Researcher: The target is an HTH LytTR-type domain-containing protein from Paenibacillus: MDQIIVLRREGKKIHDEAEWLDVDEVNFCTRERIGREYKVVIHTDKGEYIYSNSNDAFFALMGQRNGMIMTDKGMLGNIYKMESVDYEDGKVYFNEEENEYITISTPKKNIVKEYIAKLLKK

The starting binder is a nanobody: EVQLVESGGGLVQPGGSLTLSCAASGFTSRIAFMAWYRQAPGKKRELVAGIDIRGETYYMDSVKGRFTISRDNAKNSVYLQMNSLRAEDTAVYYCAASVKLNLDNAYWGQGTLVTVSS

Predicted starting complex, target first:
């Protein structure tokens, strides 16, 4: 799967028009309460998008893609976009300012480290 | 212009020690990952040791306990302390640096030769 259907978000504004987003542009995903539901928020260098369908379907589909890893509940990271990892505090950072991050649950810390090690040994 | 300059290679006897250094310049972003790779004649380049900006280390199995990687973030420099050297450690050692925790767009140095011989 190379593309997903999304809605662009700017601040609190969610645009009405569906767009195709290239999965390779995804830096990380989080889950936020929006209205009465939790929605997947997709973070890219170009901004934020909302996944328009089921959260469970999204995580199931993205979990099949090489390079995507669930680091915590509702948090998905693209291993090729990671810049640093704080294993003590359980955070993966995606930018130099360290204000774009996802959390790592304790059971996932070794898995994240092993995945990074696999990339480095290629 | 990005440059990586290795130093510290040379001839050493088995059981000896050597320290490799690499200084990076020209980066406009912080260097997320620095590493040493080596390549012996007729062999594939392989990871020796790597270290991220927060100090997390990665070692190949055959060098664990003998080699220690460290970095000085203020100097954008990475070091490899090599102890208990063996003939099979003979290789050209390359410094690598990347702004991500992978090497897809990494910068590489020119290499420094380490020879372990009686």
């Amino acid at each position: 799967m190379d593309q997903i259907i999304v809605l662009r978000r700017e601040g609190k504004k969610i645009h009405d028009e569906a767009e195709w987003l290239d999965v390779d542009e995804v830096n990380f995903c989080t889950r936020e309460r929006i209205g009465r539901e939790y929605k997947v928020v997709i973070h890219t260098d170009k901004g934020e998008y909302i996944y328009s369908n089921s959260n469970d379907a999204f995580f199931a589909l993205m979990g099949q893609r090489n390079g995507m890893i669930m680091t915590d509940k509702g948090m998905l990271g693209n291993i090729y976009k990671m810049e640093s990892v704080d294993y003590e505090d359980g955070k993966v950072y995606f930018n130099e300012e360290e204000n774009e991050y996802i959390t790592i649950s304790t059971p996932k810390k070794n898995i994240v480290k092993e995945y990074i090690a696999k990339l480095l040994k290629k | 212009e990005v440059q990586l300059v290795e130093s510290g290679g040379g001839l050493v006897q088995p059981g000896g020690s050597l320290t490799l250094s690499c200084a990076a310049s020209g980066f406009t972003s912080r260097i997320a990952f620095m590493a040493w790779y080596r390549q012996a004649p007729g062999k594939k380049r392989e990871l020796v040791a790597g270290i991220d900006i927060r100090g997390e280390t990665y070692y190949m199995d055959s060098v664990k306990g003998r080699f220690t990687i460290s970095r000085d973030n203020a100097k954008n420099s990475v070091y490899l302390q090599m102890n208990s050297l063996r003939a099979e450690d003979t290789a050209v050692y390359y410094c690598a640096a990347s702004v991500k925790l992978n090497l897809d767009n990494a910068y590489w140095g020119q290499g420094t030769l380490v020879t372990v011989s009686s």

Where do they meet?

Modeller: Numbering each chain sequentially, the target offers a strand from E83 to D86 with neighbouring residues, an acidic loop carrying E96 and E98, and helical surfaces around Y80 and from K113 to K121. All structures and binding effects here are computed, with nothing measured experimentally.

Researcher: What does K to L at position 100 do?

Modeller: In CDR3, K100 lies against target K81 and forms a salt bridge with E83. Predicted affinity holds level, so the starting design remains the current lead. Leucine touches both residues, and its packing may offset the lost charge pair.

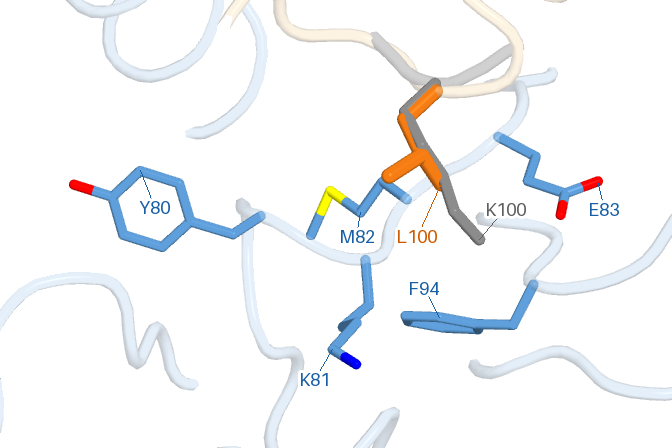
K to L at position 100, with the old side chain gray, the new one orange and target residues, including K81 and E83, blue. Dashes in these pictures mark polar contacts in a single prediction; the description keeps to bonds found in a majority of the models.

Researcher: And S to G at position 29 with D to I at position 104?

Modeller: Binder S29 grazes target E96, while D104 grazes Y80 and K122. The model sees little difference, and neither substitution is kept. Isoleucine settles against Y80 and glycine stays marginal, suggesting peripheral positions.

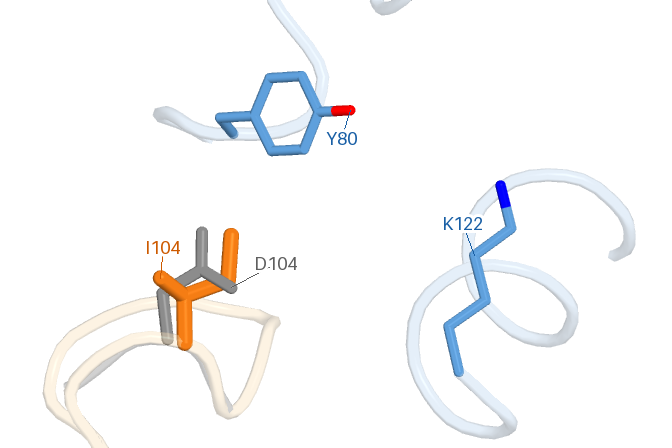
D to I at position 104, beside target Y80 and K122.

Researcher: What about L to Y at position 101?

Modeller: L101 in CDR3 contacts target M82, E83 and S84, with a backbone-to-backbone hydrogen bond to M82. Predicted affinity rises, making this the current lead. Tyrosine keeps those contacts and reaches I79 and I116, probably burying more nonpolar surface. Binder R30 also pairs with target E83, and binder D52 engages S84 and V85, though binder N102 loses its hydrogen bond to Y80.

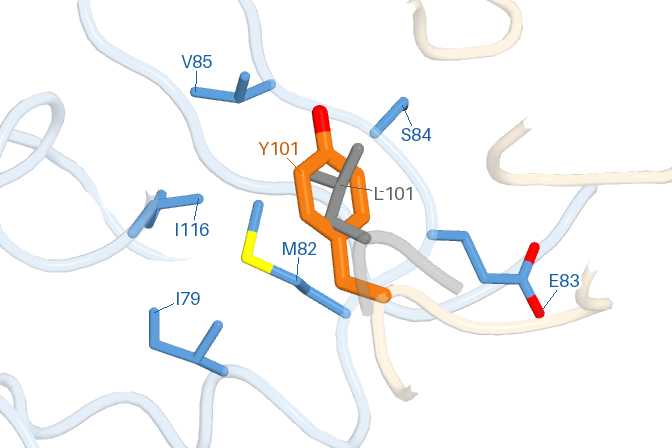
L to Y at position 101, among target I79, M82 and I116.

Researcher: Then Y to F at position 101?

Modeller: The tyrosine spans target I79, M82 to S84, and I116. Without its hydroxyl, the design is less likely to bind, by the model, so tyrosine stays. Phenylalanine loses S84, and binder D52 releases S84 and V85. The hydroxyl may help seat the ring beside the strand.

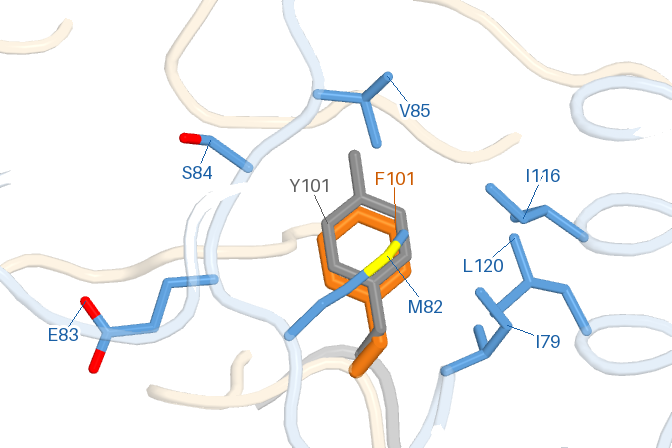
Y to F at position 101, near target M82, S84 and I116.

Researcher: How about F to M at position 33 with V to I at position 99?

Modeller: F33 in CDR1 rests on target L120, and V99 in CDR3 brushes E83. Predicted affinity rises, and both enter the current lead. Methionine retains L120, while isoleucine skims M82 and E83. Binder I53 and R54 engage target S84 as D52 lets go, and binder R30 loses its bridge to E83. The interface may settle more comfortably, but neither substitution can be credited alone.

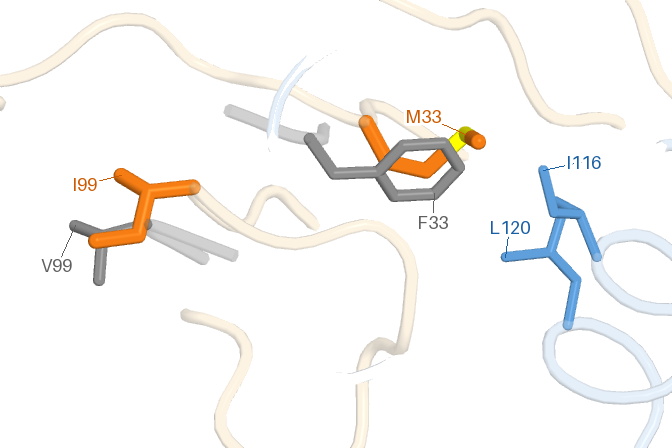
F to M at position 33 and V to I at position 99, with target I116 and L120.

Researcher: What follows from R to K at position 30 and R to S at position 54?

Modeller: Both arginines form salt bridges with target E98; R30 also touches E96, and R54 in CDR2 bridges to D86. Predicted affinity falls sharply, and the pair is dropped. Lysine hydrogen-bonds to E96 through its own backbone, and serine to the target's V85 backbone. Losing the charge pairs at this acidic patch is the likely cost.

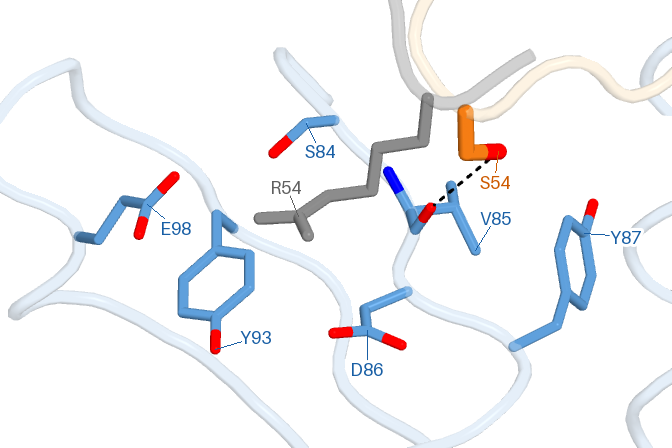
R to S at position 54, near target V85, D86 and E98.

Researcher: And E to N at position 56 with Y to L at position 101?

Modeller: Binder E56 touches target Y87 and pairs with K113. Y101 now contacts M82 through V85 and I116, hydrogen-bonding to the V85 backbone. Binding is about as likely, by the model, so the current lead stands. Asparagine keeps Y87 and bonds to the V85 backbone, leucine bonds backbone-to-backbone with M82, and binder N102 gains interactions with Y80 and L119. These may balance the lost K113 and I116 contacts.

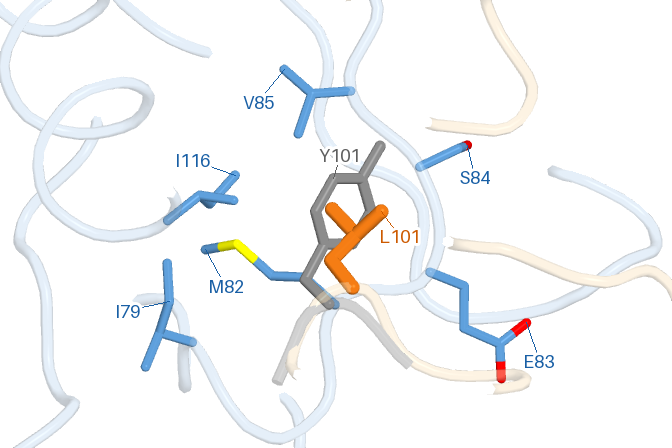
Y to L at position 101, beside target M82, V85 and I116.

Researcher: What of R to K at position 30 with I to Y at position 99?

Modeller: R30 touches target E96 and bridges to E98; I99 skims M82 and E83. Predicted affinity hardly moves, and neither is retained. Lysine only brushes the acidic loop, and tyrosine finds no lasting partner. This tolerance suggests that losing R54 drove the earlier steep fall.

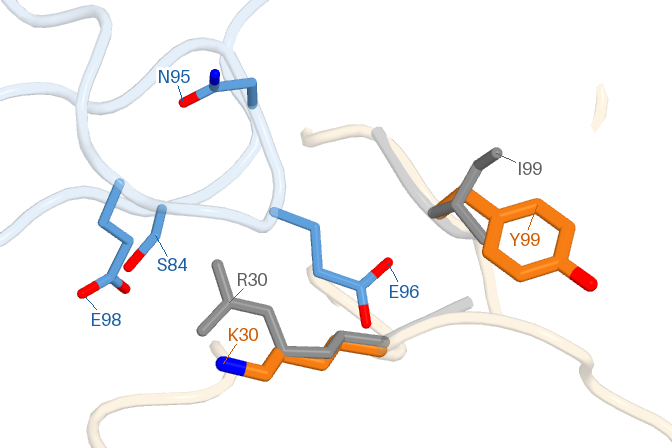
R to K at position 30 and I to Y at position 99, with target E96 and E98.

Researcher: How do Y to R at position 58 and Y to R at position 101 fare?

Modeller: Y58 in CDR2 covers target K113, I116, A117 and L120 and hydrogen-bonds to Y87, while Y101 lies between the strand and I116. This design is far less likely to bind, by the model, and is set aside. It cannot be placed reliably, so its contacts are unknown. Burying charges against largely nonpolar surface is a plausible problem.

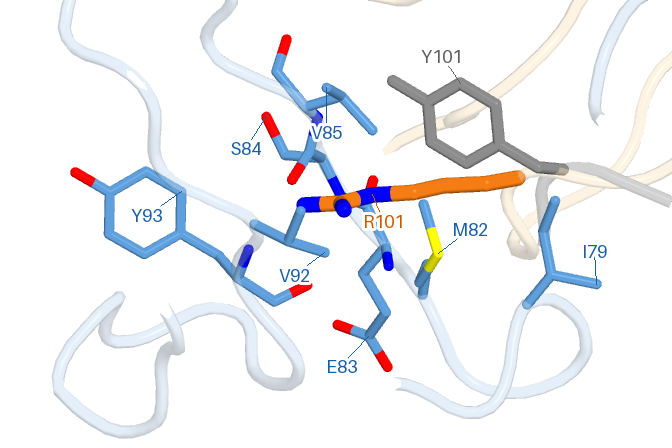
Y to R at position 101, overlaid on the earlier design's pose, near target I79, M82 and V85.

Researcher: And Y to L at position 101 with N to V at position 102?

Modeller: Y101 holds the target strand and I116, and N102 touches Y80. Predicted affinity rises, and this becomes the current lead. Leucine keeps I116 and makes the M82 backbone bond, while valine contacts Y80 and L119. Binder D104 also meets Y80. Valine's nonpolar packing probably helps, although it is never tested alone.

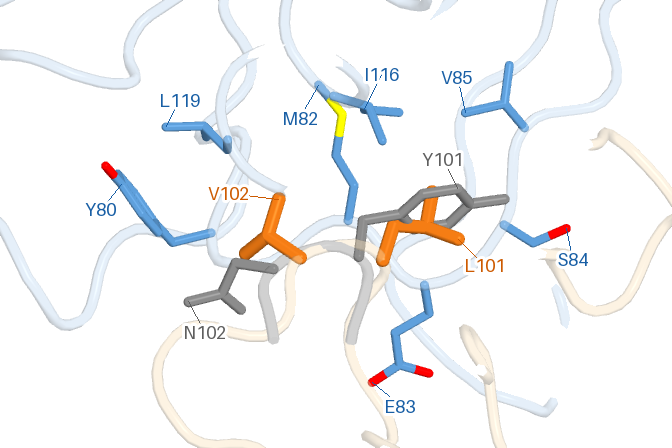
Y to L at position 101 and N to V at position 102, with target Y80, M82, I116 and L119.

Researcher: What about A to G at position 32 with E to N at position 56?

Modeller: A32 sits against target E83, and E56 against Y87 and K113. The prediction is essentially unchanged, so neither carries forward. Glycine nearly loses E83, while asparagine trades the K113 salt bridge for a V85 backbone bond, perhaps an even exchange.

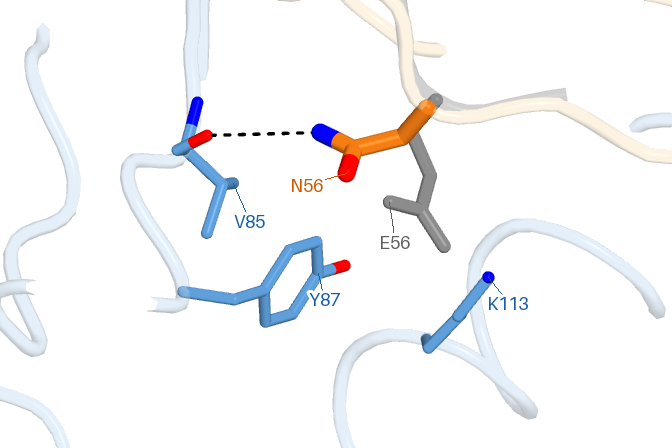
E to N at position 56, near target V85, Y87 and K113.

Researcher: And E to N at position 56 alone?

Modeller: Glutamate again starts against target Y87, paired with K113. Predicted affinity stays level, and the current lead keeps E56. Asparagine makes the same exchange, which suggests that this salt bridge is replaceable.

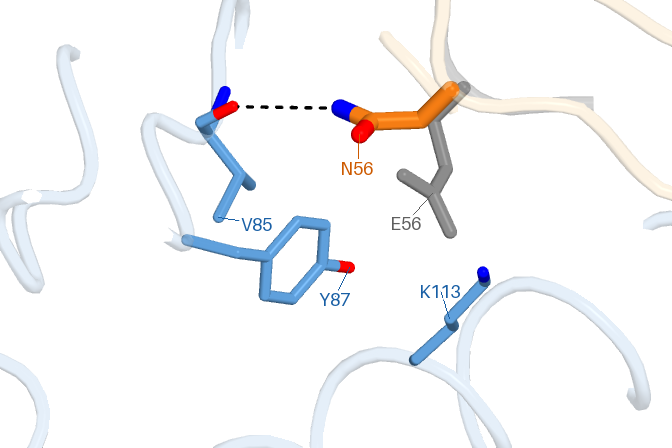
E to N at position 56, with target V85, Y87 and K113.

Researcher: What happens with Y to D at position 59 and L to I at position 101?

Modeller: Y59 grazes target K121, and L101 contacts M82 to S84 and I116. The model favors neither design, leaving the current lead in place. Aspartate has no stable contact. Isoleucine loses E83 and S84 but preserves M82, I116 and the backbone bond, which may be enough.

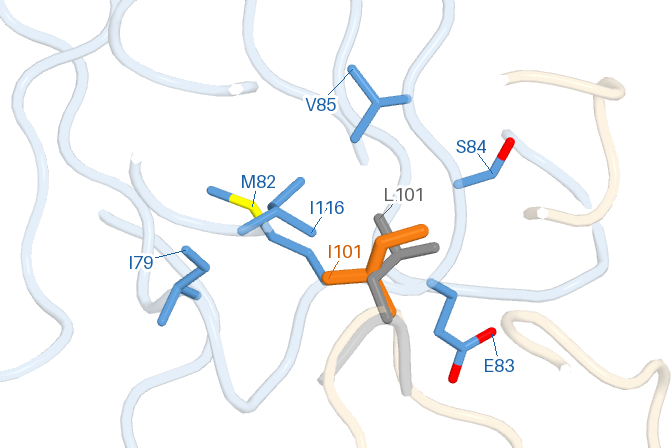
L to I at position 101, beside target M82 and I116.

Researcher: And E to N at position 56 with I to G at position 99?

Modeller: E56 meets target Y87 and K113, while I99 just reaches E83. Expected affinity is similar, and neither is adopted. Asparagine again finds the V85 backbone, and glycine still brushes E83, so the side chain at 99 seems to contribute little.

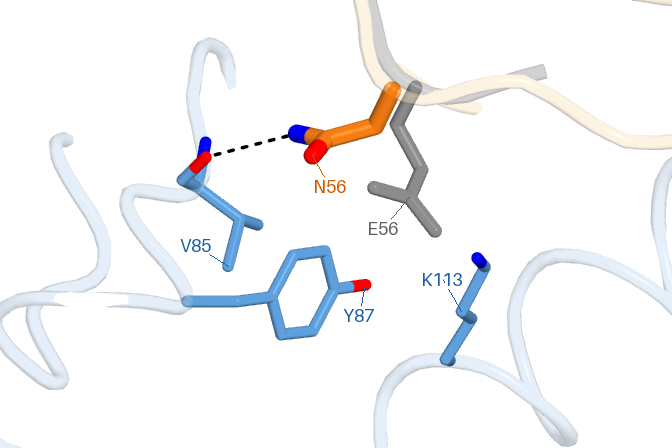
E to N at position 56, among target V85, Y87 and K113.

Researcher: How about R to Y at position 30 with L to R at position 101?

Modeller: R30 engages target E96 and E98, and L101 nestles between the strand and I116. Predicted affinity falls steeply, so the current lead stays. No dependable pose emerges to explain it. Both designs with arginine at 101 fare badly, hinting that charge is unwelcome there, though each carries another substitution.

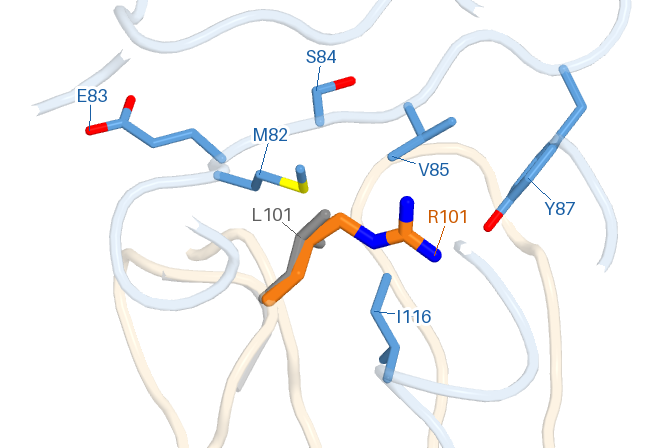
L to R at position 101, overlaid on the earlier design's pose, near target M82 and I116.

Researcher: What about R to F at position 30 with R to E at position 54?

Modeller: Both arginines pair with target E98, and R54 also bridges to D86 and hydrogen-bonds to S84. Binding becomes less likely, by the model, and the arginines remain. Phenylalanine rests on E96, while glutamate sits close to the negative E98, probably replacing attraction with repulsion.

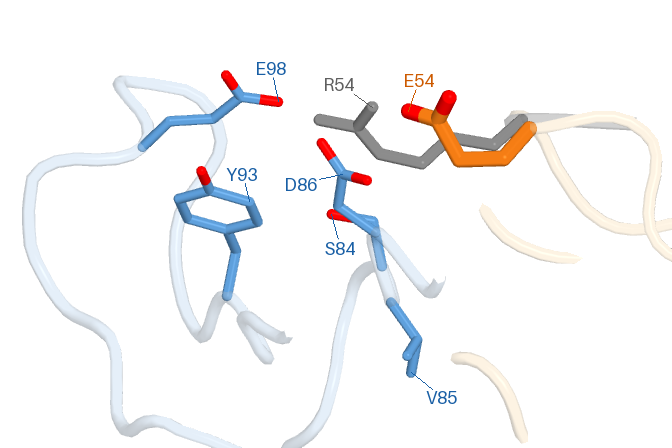
R to E at position 54, near target D86 and E98.

Researcher: Which design ranks highest overall?

Modeller: The one carrying M33, I99 and V102, with the starting leucine at 101. It has a confidently predicted interface and is far more likely to bind than the start, by the model: EVQLVESGGGLVQPGGSLTLSCAASGFTSRIAMMAWYRQAPGKKRELVAGIDIRGETYYMDSVKGRFTISRDNAKNSVYLQMNSLRAEDTAVYYCAASIKLVLDNAYWGQGTLVTVSS

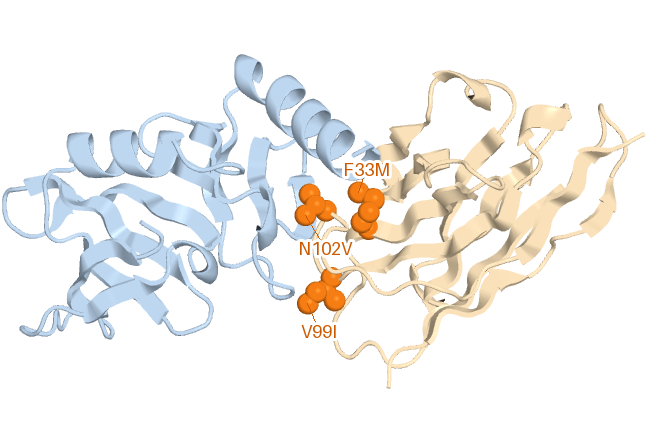
The final complex, with the target pale blue, the binder pale orange and side chains that differ from the start as orange spheres.

Researcher: What does this target want from a binder?

Modeller: The predictions favor positive charge facing target D86 and E98, especially arginine at binder position 54, with lysine tolerated at 30. At 101 they favor an uncharged side chain packing against target M82 and I116. Leucine, isoleucine or tyrosine can serve, depending on their neighbours, while phenylalanine trails tyrosine. Beside leucine, valine at 102 suits target Y80 and L119.

The favored design surrounds target L120 with binder M33, L47, Y58 and L103, while framework Y37 hydrogen-bonds to its backbone. Binder positions 56, 99 and 100 appear more forgiving. The predictions argue against serine or glutamate at 54 and arginine at 58 or 101, though these warnings all come from paired substitutions.